# A helical minibinder against a bacterial GyrI-like protein

The target, a bacterial GyrI-like domain-containing protein: MSPHIKLLPPKKLIGMSIDTSIADYGAPGLWQRFMPQVKSIENKIGGEKYSIQIYDKLFSYSDFHPKLVFKYWAATEVQSFESVPKEMETLELPGGKYAVFIHKGTMANFQKTLNFIHLKWLPDSEFELDHRPHFEVLDYRYLGPQNPESQEEVWVPIK

The starting binder, a minibinder of 93 residues: MSEEERERKEELREELEEALDEILDLFELIKRRARERGGKLNKSEVFAALELYKSVQLMKKLLPYIPDVDKIEEKVEILEEEFDEIKEIVRKQ

Here is the predicted structure of the unmutated complex.
């Protein structure tokens, strides 16, 4: 499995966020709240959805544990922040270099894709993991978490 | 319980055992890499360890629905101990 190396321009996103952890993972509930309200977002660019994980500098190698809190976002890209729905927030996603992988399969198999990226591909590559958001892009190829033909893009920040 | 349901539960048990064995191998790989680098893990290895631990915890939630789980429970306990060692490596660096 080989990624495409891409340079991402900065993106403007509108969505919803929560503070969460692996031990008390809240992403499914966030998507249940976000999806019914997506049509209220004006000036959307495309139909893609963004699943974004942001670790602050407290998640250094010395502070790691399963209850470490990180910011999780469900979002869509917009042209401007002129019209932000009342229950939503803005995020500027920084640009830069990414390794982009395609996950094909169910969400239950997603871990195998991440293990390959972090334990096999990245260590053998010329790149290192960068301190920028990690995210997945859900587009027309995404068919739901239980469909084995579903595909999604996995964007890994590299330097 | 029907014979078909029993067969399906036995297949799930075998899948869980295989998955737990694979996770153990990956925790050992992570620990070996730390030893090779003076007790340090990079961010990528830390993320992988977190995701592996999450998988172990989700598999634990399936155990009440599976017959004859004593060996699987032992494997889960071993994996939780292995993860605690990885946590200590990360905490010290």
């Amino acid at each position: 499995m080989s990624p495409h190396i891409k340079l991402l321009p900065p993106k403007k996103l509108i969505g919803m966020s929560i503070d969460t952890s692996i031990a008390d993972y809240g992403a499914p509930g966030l998507w249940q709240r976000f999806m019914p309200q997506v049509k209220s977002i004006e000036n959307k660019i495309g139909g893609e959805k963004y699943s974004i994980q942001i670790y602050d500098k407290l998640f250094s190698y010395s502070d790691f544990h399963p209850k470490l809190v990180f910011k999780y976002w469900a979002a869509t890209e917009v042209q401007s922040f002129e019209s932000v729905p009342k229950e939503m927030e803005t995020l500027e996603l920084p640009g830069g270099k990414y390794a982009v992988f395609i996950h094909k399969g169910t969400m239950a198999n997603f871990q195998k894709t991440l293990n390959f990226i972090h334990l096999k591909w990245l260590p053998d590559s010329e790149f290192e993991l960068d301190h920028r958001p990690h995210f997945e892009v859900l587009d027309y190829r995404y068919l739901g978490p239980q469909n084995p033909e579903s595909q999604e893009e996995v964007w890994v920040p590299i330097k | 319980m029907s014979e078909e349901e029993r067969e399906r539960k036995e297949e799930l048990r075998e899948e869980l055992e295989e998955a737990l064995d694979e996770i153990l191998d990956l925790f050992e790989l992570i620990k070996r890499r730390a030893r090779e680098r003076g007790g340090k893990l990079n961010k990528s290895e830390v993320f992988a360890a977190l995701e592996l631990y999450k998988s172990v915890q989700l598999m634990k939630k399936l155990l009440p629905y599976i017959p004859d789980v004593d060996k699987i429970e032992e494997k889960v306990e071993i994996l939780e101990e292995e993860f605690d060692e990885i946590k200590e490596i990360v905490r010290k660096q």

The site combined a helical stretch of the target, bearing Leu114, Asn115, His118 and Leu119, with strand residues such as Tyr55 and loops bearing Ile22, Tyr61 and Phe64. The binder laid helix 2 across it, with helix 1 beside the target's helix and helix 3 against the Phe64 loop.

All structures and outcomes here are a model's predictions, and none was verified by measurement. Each step edited the reference, meaning the best design up to that point, and was compared with it.

## Helix 2 and the binder's margins

Step 1 combined L52Y in helix 2 with V90T in helix 3. Binder Leu52 had rested on target Asn115, and binder Val90 on target Tyr61 and Phe64. Binding was expected to decrease relative to the reference, and the edits were dropped. The model found no reliable placement for the variant. A bulky ring at 52 or a hydroxyl against the aromatic loop could have been responsible.

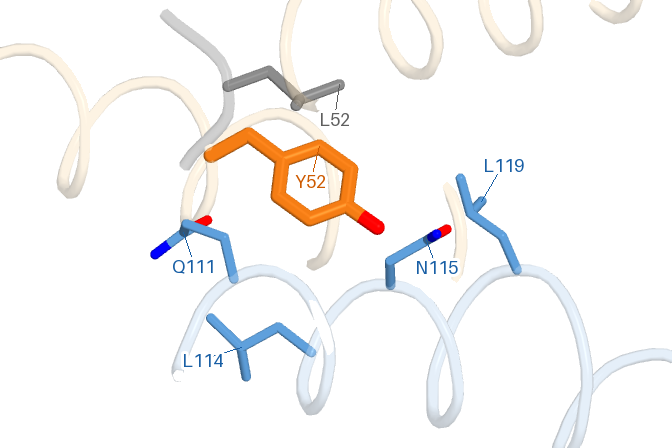
L52Y near target Gln111, Leu114, Asn115 and Leu119, with the old side chain in gray, the new one in orange and target residues in blue. In every panel, a dashed line is a polar contact in that particular model; some don't hold up in repeat predictions, and the text doesn't count them.

Step 2 made L16I in helix 1, where binder Leu16 had no persistent contact with the target. The edit left the predicted stability of the complex about the same and was not kept. Ile16 also stayed clear of the target. A backbone hydrogen bond appeared between binder Leu41 and target Tyr61, without evident benefit.

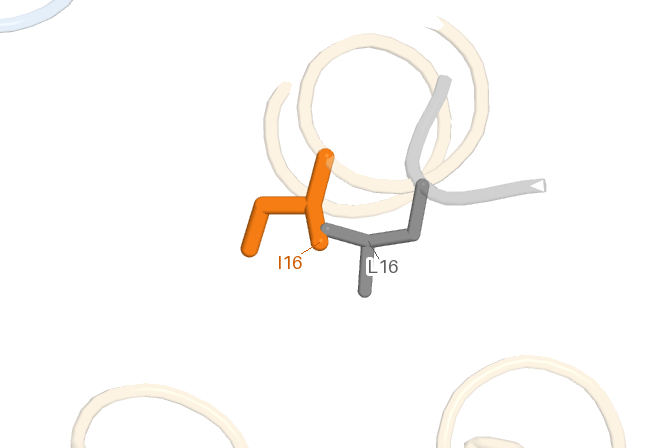
L16I, with no target residue near enough to draw.

Step 3 made L41I in a binder loop, where the leucine only grazed target Tyr61. The prediction showed essentially no change from the reference, which stood. Ile41 made no lasting contact, suggesting that this side chain contributed little.

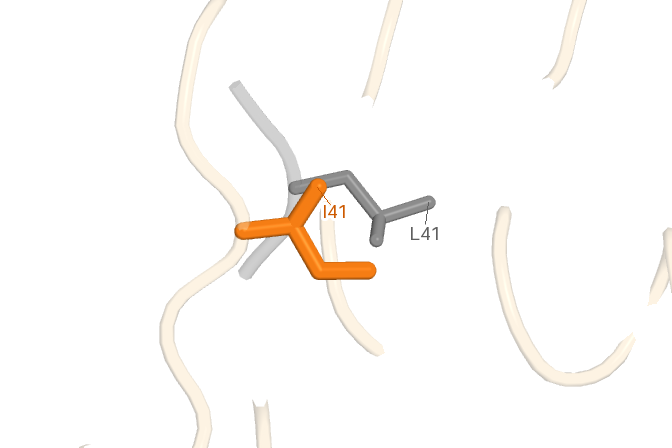
L41I, with no target residue within drawing range.

Step 4 paired F47E with E51L in helix 2. Binder Phe47 had lain against target Tyr55, His118 and His134, and binder Glu51 against target Leu114. Carrying both edits, the binder was impaired in predicted binding and was set aside. Its position on the target became uncertain. Replacing an enclosed ring with a carboxylate, which is costly to strip of water, was a plausible cause, although neither edit was tested alone.

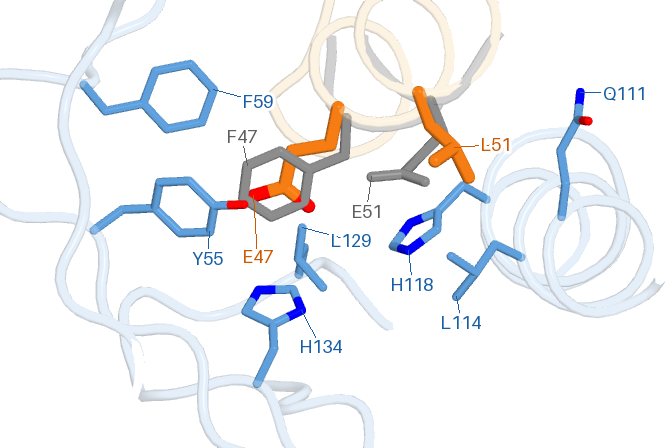
F47E and E51L laid onto the reference pose, among target Tyr55, Phe59, Leu114, His118 and His134.

Step 5 made E45W in helix 2, where binder Glu45 just brushed target Leu119. Under this edit, the modelled interaction was disfavoured, so the glutamate stayed. No dependable pose emerged. The indole may have been too large for this edge, but the sparse original contact did not explain the loss.

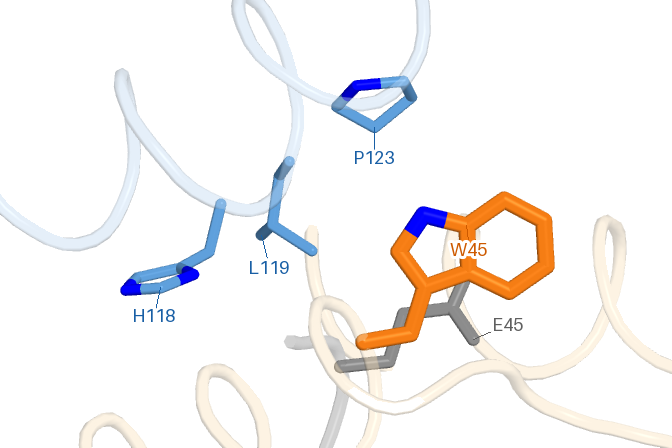
E45W beside target His118, Leu119 and Pro123.

Step 6 joined E51F to Q93R at the binder's C-terminus. Binder Glu51 had touched target Leu114, and binder Gln93 target Tyr61. Binding was expected to stay about level, and the reference was retained. Binder Phe51 reached target Ile22 as well as Leu114, while binder Arg93 made no steady contact and Val90 lost target Phe64. Gains and losses may have cancelled.

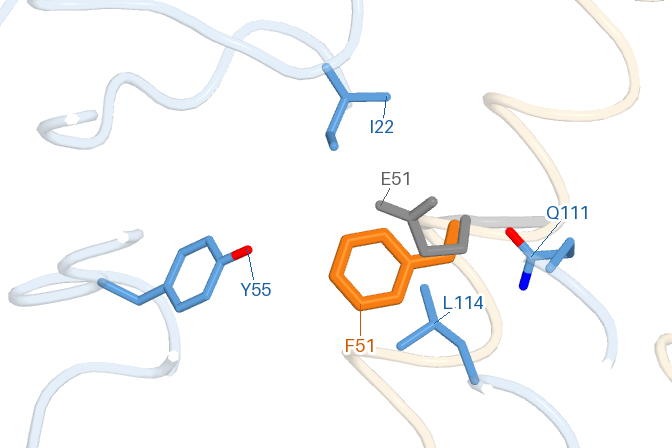
E51F near target Ile22, Tyr55, Gln111 and Leu114.

## The Phe64 loop and its surroundings

Step 7 combined K61R in helix 2 with K87A in helix 3. Binder Lys61 had no regular partner, while binder Lys87 had lain on target Phe64 and His65. The pair was predicted to stabilize the complex greatly and became the new reference.

Binder Arg61 hydrogen-bonded to the backbone of target Tyr25 and leaned on Pro28, while binder Ala87 kept the contact with target Phe64. In helix 1, binder Ala19 met target Ala108, and binder Glu22 and Ile23 met target Gln111, although binder Leu26 left target Leu119. The binder seemed to have reseated itself, helped by the guanidinium's reach, the removal of a long charged chain from the aromatic loop, or both.

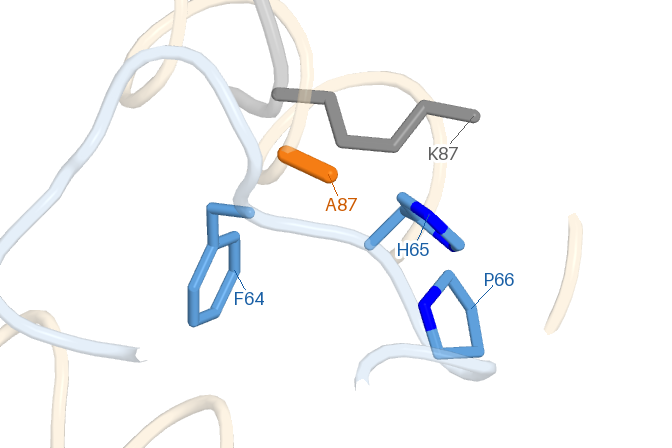
K87A beside target Phe64, His65 and Pro66.

Step 8 made L50W in helix 2. Binder Leu50 sat among target Ile22, Tyr55, Leu58 and Phe64. The variant was a predicted improvement on the reference and replaced it. Binder Trp50 kept those partners, added target Leu68 and Phe70, and hydrogen-bonded to target Tyr55. The indole probably filled a hydrophobic pocket that leucine had left partly empty. The gain came even though binder Arg61 lost its hydrogen bond.

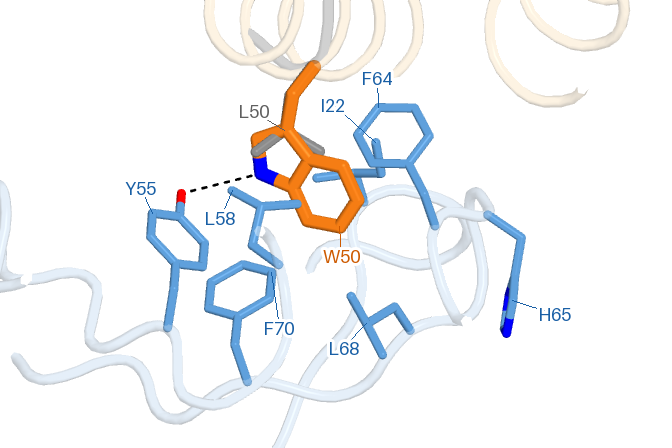
L50W among target Ile22, Tyr55, Leu58, Phe64, Leu68 and Phe70.

## The face around Gln111 and Leu114

Step 9 paired E51W with Q93L. Binder Glu51 by then hydrogen-bonded to target Tyr55 and touched Leu114, while binder Gln93 rested on target Tyr61. With these edits the binder was weaker in computed binding, and both were discarded.

Binder Leu93 stayed on target Tyr61, and binder Trp51 spread over target Ile22, Tyr25, Tyr55, Phe70 and Leu114. However, binder Ala19 lost target Ala108, and binder Glu22 lost its hydrogen bond to target Gln111 and its salt bridge to Lys112. A second indole beside binder Trp50 may have shifted the fit, though the edits were not separated. More contacts did not ensure a better design.

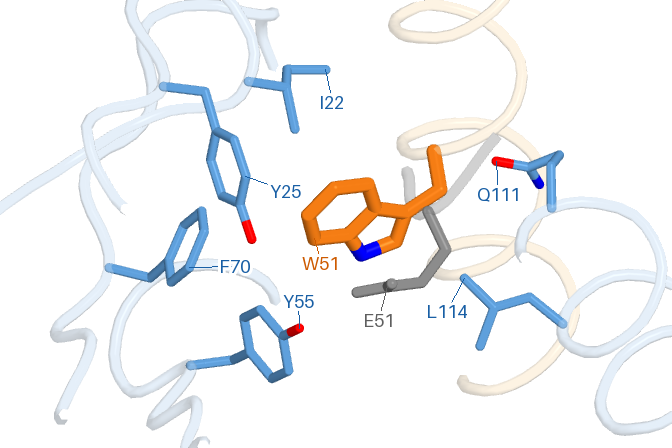
E51W among target Ile22, Tyr25, Tyr55, Phe70 and Leu114.

Step 10 made S55L in helix 2, where binder Ser55 scarcely reached target Phe110 and Leu114. The modelled interaction was favoured, and the variant became the reference. Binder Leu55 settled against target Phe110 and Gln111, probably filling a largely nonpolar gap that the small, polar serine could not.

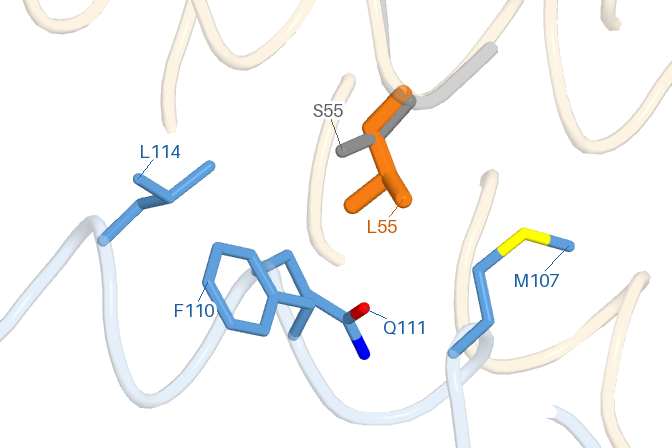
S55L facing target Met107, Phe110, Gln111 and Leu114.

Step 11 made E51R, replacing the binder glutamate that bonded to target Tyr55 and touched Leu114. Binding was expected to fall sharply, and the edit was rejected. Binder Arg51 still touched target Leu114 but hydrogen-bonded to Gln111, and binder Ala19 and Glu22 lost the same contacts as in step 9. A long cation may have been hard to accommodate in this partly hydrophobic space.

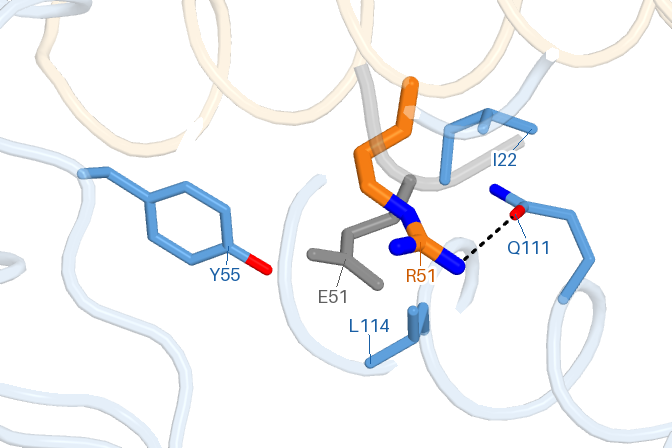
E51R near target Ile22, Tyr55, Gln111 and Leu114.

Step 12 combined Q57L and L62M in helix 2. Binder Gln57 had skimmed target Ile22 and Ala23, and binder Leu62 had pressed on target Met107. The pair left the computed stability about unchanged and was not adopted. Binder Leu57 gained a hold on target Ile22 as binder Tyr53 lost its own, and binder Met62 only grazed target Met107 and Gln146. Packing appeared to have been traded with no net gain.

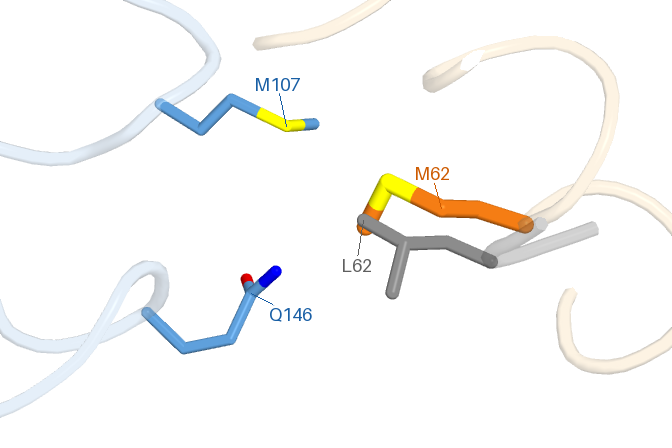
L62M beside target Met107 and Gln146.

Step 13 made L52K, at a binder leucine now seated on target Gln111 and Leu114. The prediction was a large regression from the reference, so the leucine remained. The variant could not be placed with confidence. Burying a charge against target Leu114 was the likely penalty. Together with step 1, this suggested a preference for a medium-sized nonpolar side chain here.

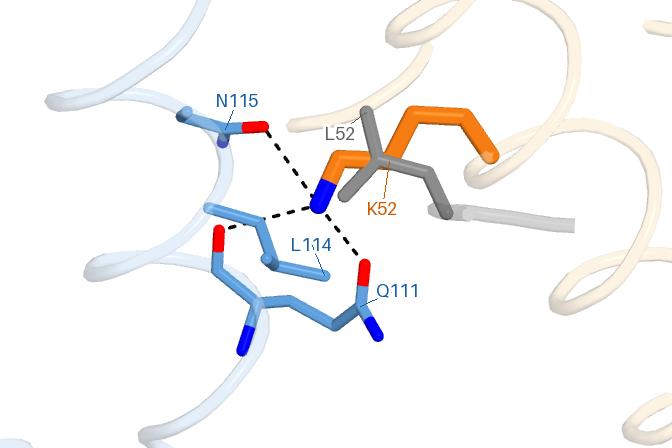
L52K near target Gln111, Leu114 and Asn115.

Step 14 made E51D, shortening the binder side chain that engaged target Tyr55 and Leu114. Predicted binding was essentially unchanged, and the reference was kept. Binder Asp51 touched target Leu114 without bonding to Tyr55. That bond therefore seemed dispensable, and its loss alone could hardly explain steps 9 and 11.

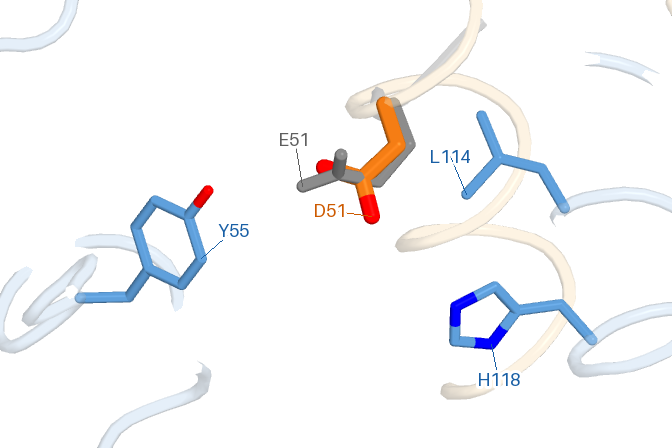
E51D near target Tyr55, Leu114 and His118.

Step 15 made E22Y in helix 1. Binder Glu22 had formed a hydrogen bond with target Gln111 and a salt bridge with Lys112. The modelled interaction was largely unaffected, and the edit was not carried forward. Binder Tyr22 lay along target Gln111, Lys112 and Asn115, hydrogen-bonding to the last, while binder Ala19 lost target Ala108. The new contacts apparently compensated for the old.

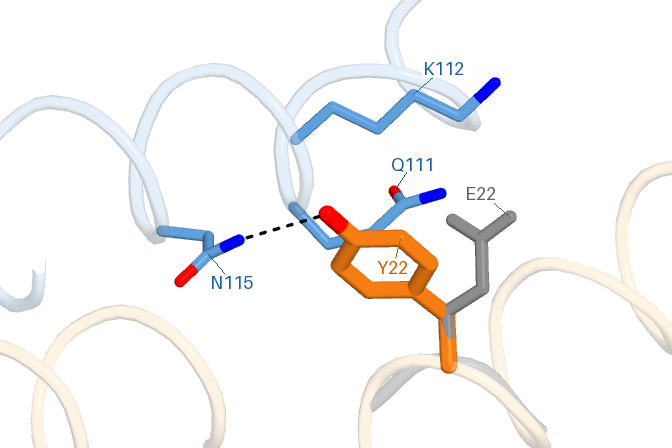
E22Y beside target Gln111, Lys112 and Asn115.

Step 16 paired L55F with R91K in helix 3. Binder Leu55 had rested on target Phe110 and Gln111. Binder Arg91 had touched target Ser62 and Phe64 and hydrogen-bonded to the latter's backbone. Binding was expected to decrease greatly, and both edits were dropped. Binder Phe55 contacted target Met107, Phe110 and Leu114, while binder Lys91 lost the bond and hardly reached the loop. Crowding by the ring, loss of the arginine's grip, or both could have been responsible.

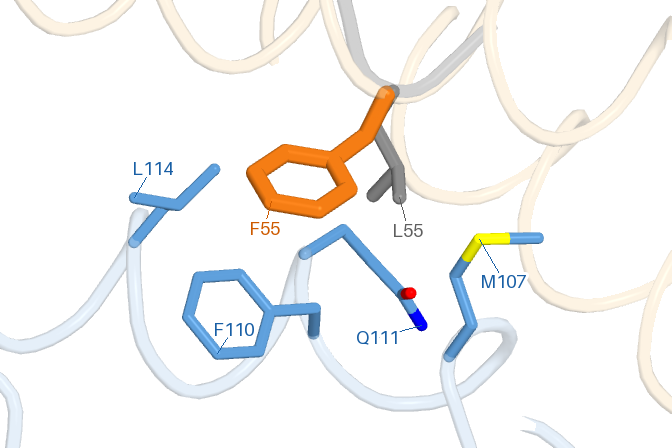
L55F among target Met107, Phe110, Gln111 and Leu114.

## The whole interface

The best design came from step 10 and carried L50W, S55L, K61R and K87A. It was predicted to bind far better than the start, with a confidently modelled interface.

Its sequence: MSEEERERKEELREELEEALDEILDLFELIKRRARERGGKLNKSEVFAAWELYKLVQLMKRLLPYIPDVDKIEEKVEILEEEFDEIAEIVRKQ

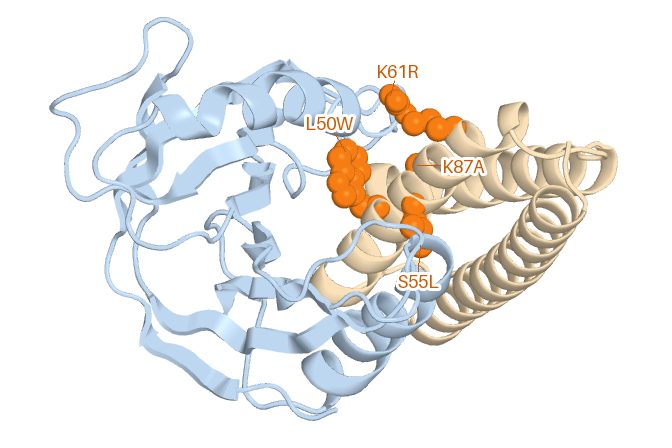
The final complex, with the target in pale blue, the binder in pale orange and side chains changed from the start as orange spheres.

The predictions favoured a hydrophobic core on the binder's helix 2. The clearest preferences were tryptophan at 50, in the pocket lined by target Ile22, Tyr55, Leu58, Phe64, Leu68 and Phe70, leucine at 55 against target Phe110, and leucine at 52 against target Leu114. Binder Arg61 and Ala87 were favoured as a pair. Binder Phe47 near target His118, and Val90 and Arg91 on the Phe64 loop, appeared worth preserving, although each was changed only alongside another edit.

Binder position 51 accepted either acidic residue, and phenylalanine in one paired edit, while position 22 accepted glutamate or tyrosine. Conservative edits at 16 and 41 offered nothing. The predictions argued against positive charge at 51 or 52 and tryptophan at 45, and more tentatively against an acid at 47, tryptophan at 51 and aromatic rings at 52 or 55. Added bulk was favoured only where the target appeared to have room for it.